Side-chain substitutions in a nanobody against a Bacillus RelE/ParE family toxin

The starting design is a nanobody that sits against a short helix and the neighboring strands and loops of a Bacillus type II toxin-antitoxin toxin of the RelE/ParE family. All structures and outcomes here are computed, with each substitution's effect inferred from a predicted complex rather than measured.

Target sequence: MNYVVITEYPNLVFDKDFVKLLNAAHSKRAKLELLDSLYRLNRYGLDSMMAGSRLQEKSEGVGILYIQQDNMKLELMIEAKESFLFVRVHSFKREGLEAIRD

Starting nanobody sequence: QVQLVESGGGSVQAGGSLRLSCAASGYLDSNYIVAWFRQAPGKGDERVAVIYPSNGGTNYADSVKGRFTISQDNAKNTVYLQMNSLKPEDTALYYCASRRAGFYSRPYENWGQGTQVTVSS

Folding the sequences together gives this model.
Amino acid sequence: MNYVVITEYPNLVFDKDFVKLLNAAHSKRAKLELLDSLYRLNRYGLDSMMAGSRLQEKSEGVGILYIQQDNMKLELMIEAKESFLFVRVHSFKREGLEAIRD
Amino acid sequence: QVQLVESGGGSVQAGGSLRLSCAASGYLDSNYIVAWFRQAPGKGDERVAVIYPSNGGTNYADSVKGRFTISQDNAKNTVYLQMNSLKPEDTALYYCASRRAGFYSRPYENWGQGTQVTVSS
């Protein structure tokens, strides 16, 4: 299991697929929304995020964080275990000018 | 210590409605979380609804979405479960529980004894 800790987010543990996504090129708005969500998750925790409706609870201690900005749709699964919040990519879509419009 | 007492259970025909109440005897501030659970015969416990009192956020089990609504009345220190379009599959012992909010999920430490809901065809 390939998990990564990032110094700015000591309460979060990330899989490598998320780290690649974090480093990928995104619109400024999408990047800021992602970073704000991680900051709030790391500082305030799972219960606060679920109360604020940014995070949809799937079961006790497990939720999906939805980020939809511009043409990006990102779903992060957040799981509380072993005194950390595990963050991994649940799904990721980016639709450009070449993408199918629905 | 908070004690939780449920009321409002009973028998109803399919398609009917019931409203359950969960009254707290002690103070439940915005740092608590309240949930309704149910246990049908031969099945494990299912959390059907939860309310986060800090801003009134709610969540529901897929089996009850669109039919059940959890709400709270801080003045009466009471949490409600409005149950509409009831089905025989909703027959269960319904009980409320509370836990303190935290960085992530904490064990539920206060439990009610439950109120029976029976839905007949």
């Amino acid at each position: 299991m390939n998990y990564v800790v990032i110094t700015e987010y000591p309460n979060l543990v990330f899989d490598k697929d998320f780290v690649k996504l974090l480093n990928a090129a995104h619109s400024k708005r999408a990047k800021l929304e992602l970073l704000d969500s991680l900051y709030r998750l790391n500082r305030y925790g799972l219960d606060s995020m679920m109360a604020g409706s940014r995070l949809q609870e799937k079961s006790e201690g497990v939720g999906i964080l939805y980020i939809q900005q511009d043409n990006m749709k990102l779903e992060l699964m957040i799981e509380a275990k072993e005194s950390f919040l595990f963050v991994r990519v649940h799904s990721f879509k980016r639709e450009g000018l070449e993408a199918i419009r629905d | 210590q908070v004690q939780l007492v449920e009321s409002g259970g009973g028998s109803v025909q399919a398609g009917g409605s019931l409203r359950l109440s969960c009254a707290a005897s002690g103070y439940l501030d915005s740092n608590y979380i309240v949930a309704w659970f149910r246990q049908a015969p031969g099945k494990g416990d299912e959390r059907v609804a939860v309310i986060y009192p800090s801003n009134g956020g709610t969540n529901y089990a897929d089996s009850v979405k669109g039919r059940f609504t959890i709400s709270q009345d801080n003045a009466k220190n009471t949490v409600y479960l409005q149950m509409n379009s009831l089905k025989p599959e909703d027959t269960a012992l319904y009980y409320c529980a509370s836990r303190r909010a935290g960085f992530y999920s904490r064990p539920y430490e206060n439990w009610g004894q439950g109120t029976q809901v029976t839905v007949s065809s």

Residues are numbered sequentially along each chain, not by an antibody scheme. The nanobody's CDR2 lies against target Met50, Ala51 and Glu57. In CDR3, Phe103 rests among target Asn11, Asn42, Tyr44, Gly45 and Leu85, while Arg99 forms salt bridges to target Asp47 and Glu60. The nanobody's framework Arg47 pairs with target Glu57 and Glu60. Each variant is compared with the parent, the best design up to that point.

The first variant carries Asn55→His, Phe103→Met and Tyr108→Asp; it is predicted to bind the target much less readily. In the parent, Asn55 hydrogen-bonds to the backbone of target Ala51, Phe103 supplies a broad aromatic contact, and Tyr108 hydrogen-bonds to target Glu60. The variant has no reliable pose. Losing the ring at 103 or placing an acid beside Glu60 could each be responsible.

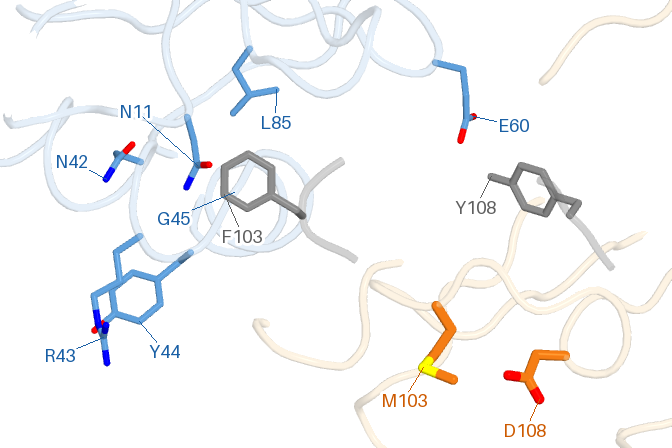
Phe103→Met and Tyr108→Asp laid onto the parent's pose near target Tyr44, Leu85 and Glu60, with old side chains gray, new ones orange and target residues blue. The close-ups each come from a single predicted structure, whose polar contacts are dashed; the description keeps to bonds found in a majority of the models.

If Ile33→Tyr and Ser54→Tyr are made, the nanobody is expected to bind far worse. Ile33, in CDR1, lies against target Asp47, and Ser54, in CDR2, just grazes target Ala51. The model cannot place the variant with confidence, perhaps because the rings crowd the helix.

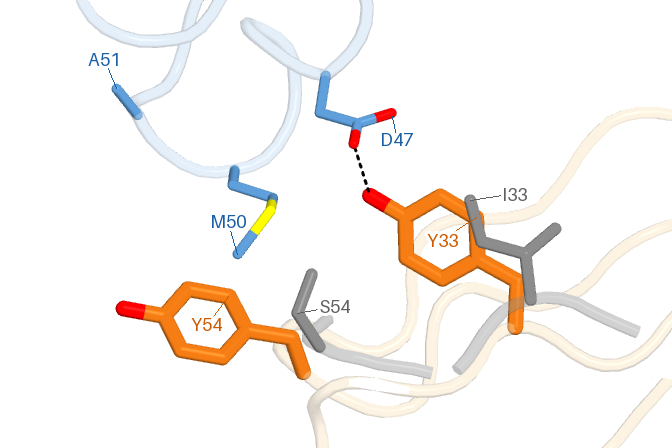
Ile33→Tyr and Ser54→Tyr near target Asp47, Met50 and Ala51.

Ala101→Met, compared with the parent, is predicted to enhance affinity greatly. The alanine in CDR3 hardly reaches target Asp47, whereas methionine lies along Asp47, Ser48 and Ala51. Its long, flexible side chain probably covers helix surface that was left open. The nanobody's Tyr52 and Asn59 also gain contacts, and this variant becomes the parent.

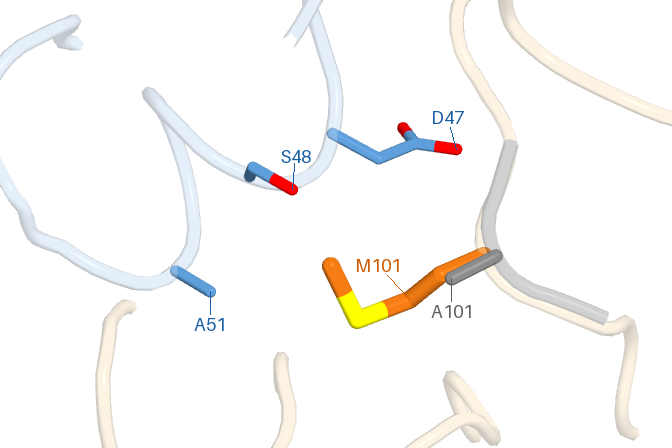
Ala101→Met beside target Asp47, Ser48 and Ala51.

The predicted effect of Tyr52→Lys with Arg99→Tyr is strongly detrimental. Tyr52 covers target Asp47, Met50 and Ala51 and hydrogen-bonds to Glu57, while Arg99 pairs with the target's acids. No dependable pose emerges. Lysine might suit an acidic surface, but the pair gives up both a well-seated ring and established salt bridges.

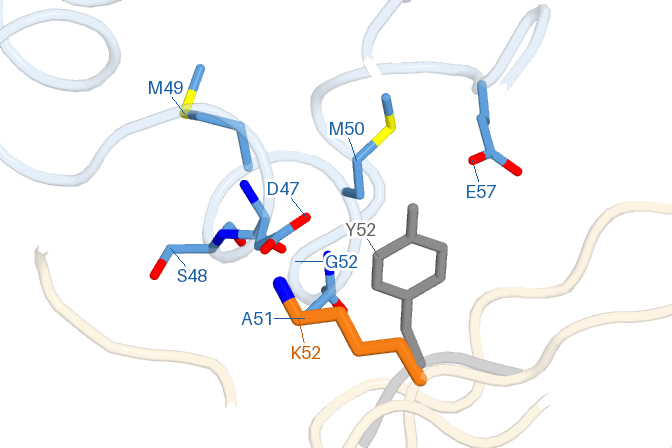
Tyr52→Lys laid onto the parent's pose near target Asp47, Met50, Ala51 and Glu57.

With Met101→Asp and Tyr104→Gly, the nanobody is modelled to bind much less readily. Met101 had covered the helix, and Tyr104 had lain against target Ala80 and Ser83 through Leu85. The variant's placement is uncertain. Aspartate may be repelled by target Asp47, and glycine may loosen CDR3.

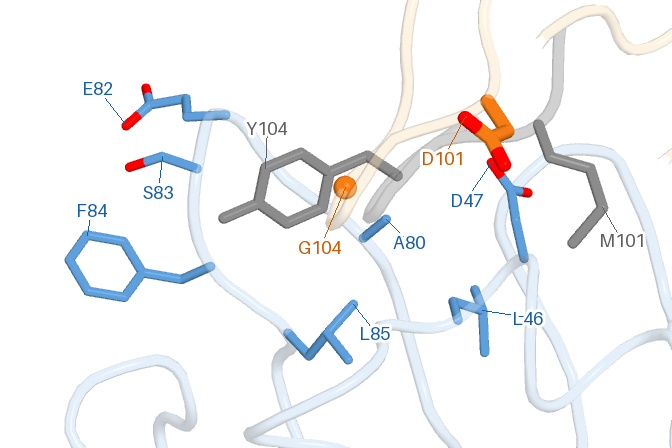
Met101→Asp and Tyr104→Gly near target Asp47, Ala80 and Leu85.

If Tyr52→Trp, Gly57→Asn and Tyr108→Trp are made, binding is expected to be worse. Trp52 still covers target Met50, Ala51 and Glu57, but lacks the tyrosine's hydrogen bond and its contact with Asp47. Asn57 adds a hydrogen bond to the backbone of target Met50. Trp108 keeps a bond to target Glu60, yet the nanobody's Arg99 and Ser105 lose theirs. These losses may outweigh the gains, though no single substitution can be blamed.

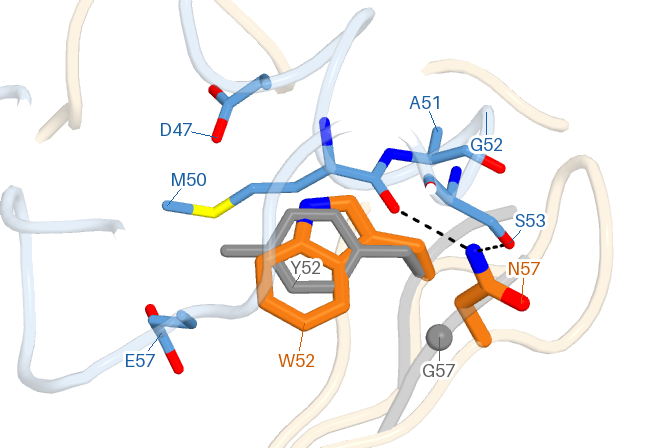
Tyr52→Trp and Gly57→Asn beside target Met50, Ala51 and Glu57.

The combination of Pro53→Leu, Met101→Ser and Phe103→Pro is predicted to reduce affinity sharply. Pro53 only brushes target Ala51, but the other positions contribute extensively, and no convincing complex forms. Serine lacks methionine's reach. Proline lacks both the ring and an amide hydrogen, which may disrupt the backbone hydrogen bond between position 103 and target Leu46.

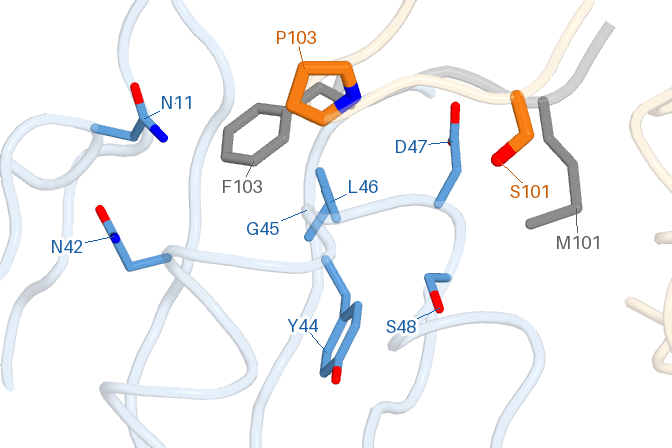
Met101→Ser and Phe103→Pro near target Tyr44, Leu46 and Asp47.

The computed effect of Arg100→Trp is strongly unfavorable. Both side chains make only glancing contact with target Asp47. Elsewhere in the nanobody, Tyr52 and Asn59 lose contacts while Asn55 gains some. These shifts hardly explain so large a change; removing a positive charge near an acidic surface may contribute.

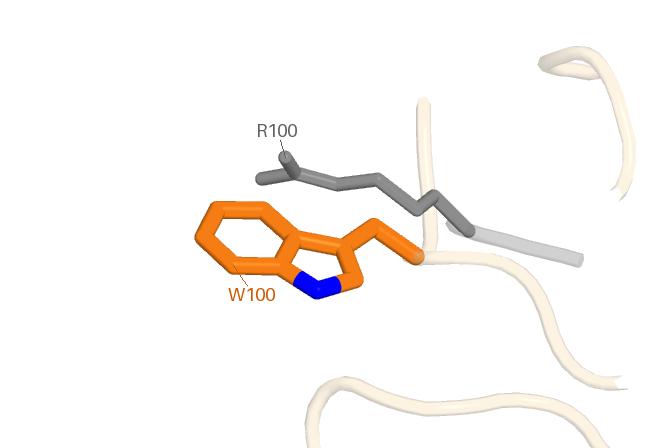
Arg100→Trp, with no target residue close enough to be drawn.

Given Phe103→Asp, Ser105→Thr and Arg106→Pro, the nanobody is predicted to bind much less readily. In the parent, Ser105 hydrogen-bonds to target Glu60, and Arg106 has no lasting contact. The variant finds no trustworthy pose. A charge in the aromatic site of Phe103 is a plausible cause, as is a proline-induced bend in CDR3.

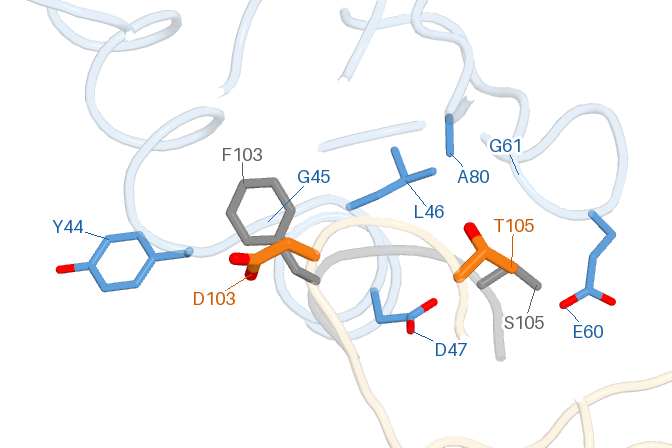
Phe103→Asp and Ser105→Thr near target Tyr44, Gly45 and Glu60.

If Arg106→Tyr alone is made, the nanobody is expected to bind far worse. Neither residue touches the target consistently, yet the nanobody's Tyr52, Met101 and Tyr104 lose contacts with target Glu57, Ser48 and Leu85, respectively. The effect appears indirect, perhaps acting through loop shape or overall charge.

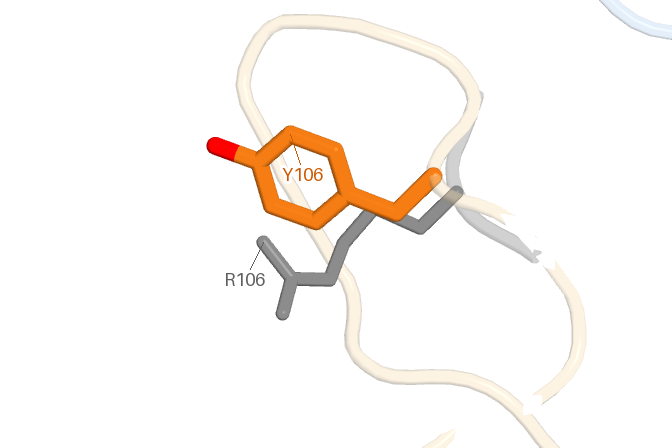
Arg106→Tyr, with no target residue near enough to be shown.

Asn59→Asp with Arg100→Ile is predicted to reduce affinity greatly. Asn59, in CDR2, hydrogen-bonds to target Glu57, whereas Arg100 is peripheral. The model cannot settle on a pose. Aspartate replaces a hydrogen-bond donor with a like charge beside Glu57, and the loss of arginine may compound the mismatch.

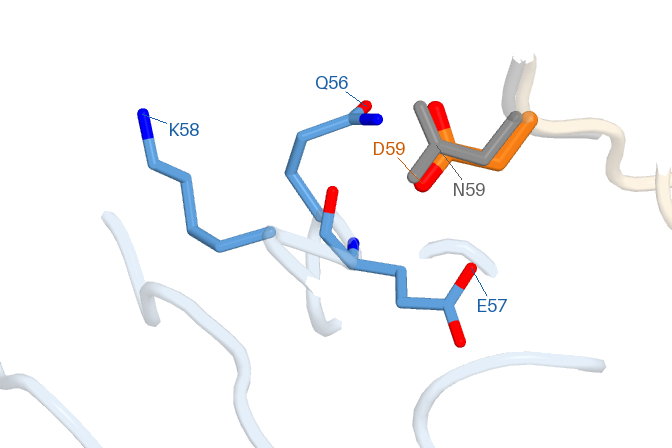
Asn59→Asp laid onto the parent's pose beside target Gln56, Glu57 and Lys58.

The modelled effect of Gly102→Tyr with Phe103→Asn is severely detrimental. Tyr102 keeps the glycine's backbone hydrogen bond to target Asp47 and adds contacts with Tyr44 and Met50. Asn103, however, scarcely touches target Tyr44 and loses the backbone bond to Leu46. A ring at the neighboring position apparently cannot stand in for Phe103.

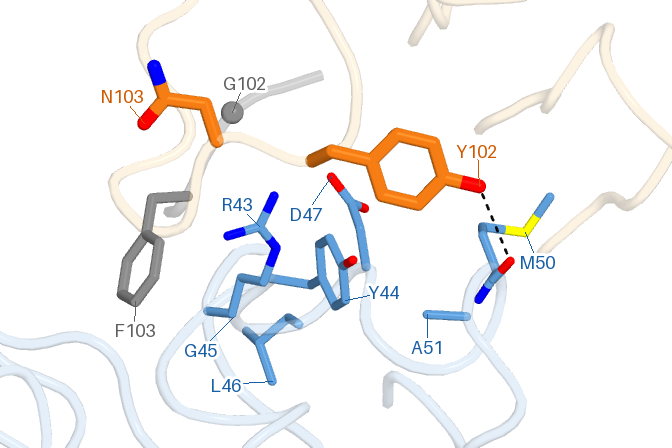
Gly102→Tyr and Phe103→Asn near target Tyr44, Leu46, Asp47 and Met50.

With Gly102→Thr, the nanobody is predicted to bind less readily. The backbone hydrogen bond to target Asp47 survives, but the threonine side chain adds no contact. The nanobody's Tyr52 loses contact with target Asp47 and Glu57, and its Arg47 loses the salt bridge to Glu60. Glycine may allow a backbone shape that a branched residue strains.

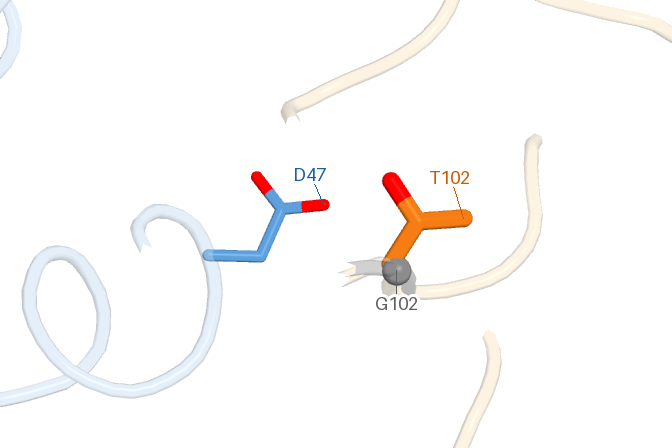
Gly102→Thr beside target Asp47.

If Asn55→Met, Gly57→Asn and Ser105→Pro are made, the nanobody is expected to bind better. Asn55 has no stable contact in the current parent, whereas Met55 lies on target Ala51 and Gly52 and forms a backbone hydrogen bond to Ala51. Asn57 bonds to the backbone of target Met50 and Leu55, which glycine could not do without a side chain. Pro105 trades the serine's hydrogen bond to target Glu60 for contact with Leu46, Glu60 and Gly61. Any of these may contribute, and all are carried into the new parent.

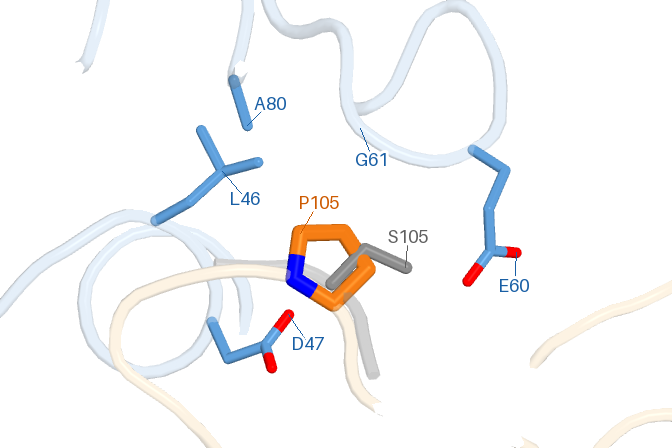
Ser105→Pro beside target Leu46, Glu60 and Gly61.

Tyr52→Trp with Tyr104→Thr, compared with this parent, is predicted to enhance affinity. Trp52 gives up the hydrogen bond to target Glu57 but gains one to Asp47, while covering Asp47, Met50, Ala51 and Glu57. Thr104 retains only the tyrosine's contact with target Ala80. The nanobody's Gly102 gains another backbone bond to target Asp47, although Arg47 and Arg99 lose their salt bridges to Glu60. Both substitutions are kept. Like Asn57, Trp52 appeared earlier in a poorer variant, so its value may depend on its neighbors.

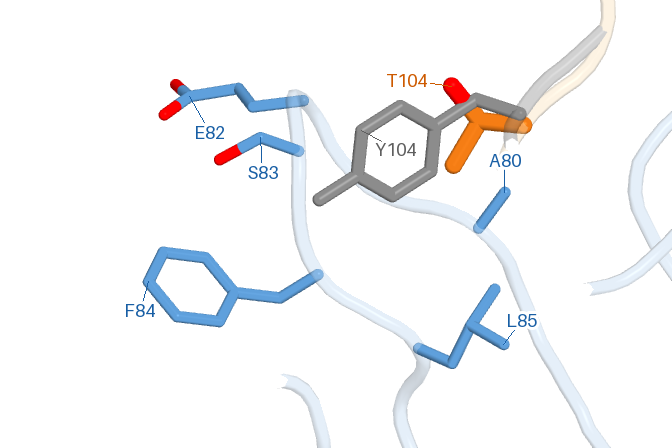
Tyr104→Thr near target Ala80, Ser83 and Leu85.

The predicted effect of Ile33→Val is about neutral. The shorter side chain only skims target Asp47, suggesting that close contact here matters little. The parent keeps its isoleucine.

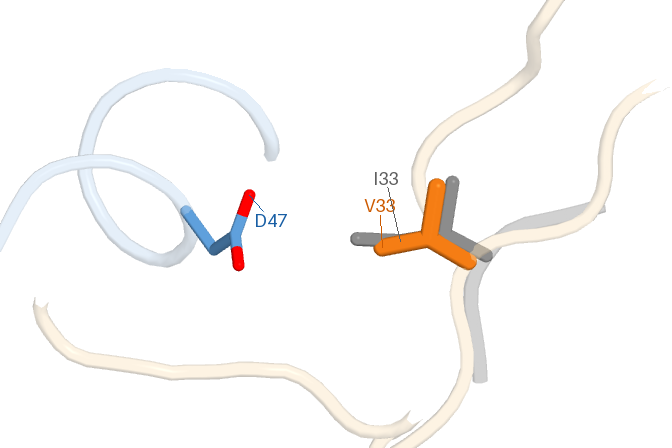
Ile33→Val beside target Asp47.

With Phe103→Gly, the nanobody is computed to bind much less readily. Glycine merely brushes target Arg43, Tyr44 and Gly45, and the backbone bond to Leu46 disappears. The pose shifts, drawing the nanobody's Trp52, Pro53 and Met55 out of their interactions with target Ala51. This single substitution suggests that the phenylalanine holds the wider interface in place.

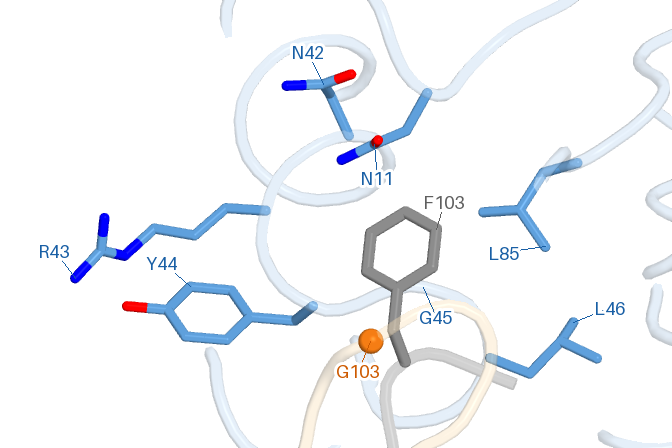
Phe103→Gly near target Asn11, Asn42, Tyr44, Gly45 and Leu85.

The best design combines Tyr52→Trp, Asn55→Met, Gly57→Asn, Ala101→Met, Tyr104→Thr and Ser105→Pro. Its interface is modelled with confidence, and it is predicted to bind far better than the starting nanobody.

Final nanobody sequence: QVQLVESGGGSVQAGGSLRLSCAASGYLDSNYIVAWFRQAPGKGDERVAVIWPSMGNTNYADSVKGRFTISQDNAKNTVYLQMNSLKPEDTALYYCASRRMGFTPRPYENWGQGTQVTVSS

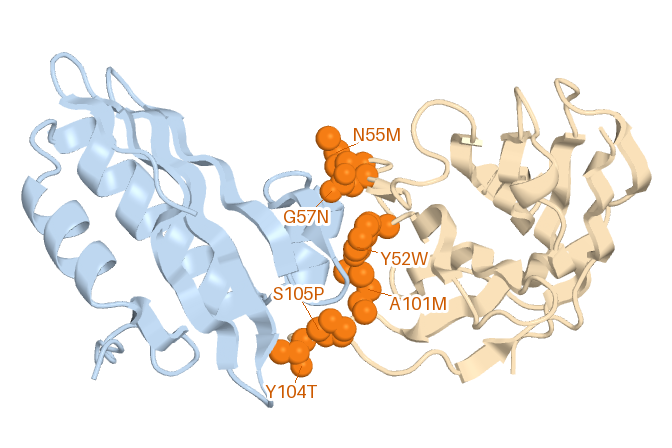
The final complex, with the target pale blue, the nanobody pale orange and side chains that differ from the start as orange spheres.

Against this target, the predictions favor a nanobody anchored by Phe103 beside target Tyr44 and Leu85, with glycine at 102 and backbone bonds to target Leu46 and Asp47. They favor a long nonpolar side chain at 101 and an aromatic ring at 52 over the target's helix. Met55, Asn57, Thr104 and Pro105 suit the surrounding surface, though each was gained only in combination. The target's Asp47 and Glu57 are best met by positive charges and hydrogen-bond donors, such as the nanobody's Arg99, Arg47 and Asn59. The predictions argue against replacing Phe103, adding acids near the target's own, enlarging positions 33 and 54 together, or exchanging Arg100 or Arg106 for aromatic residues, however little those arginines touch the target.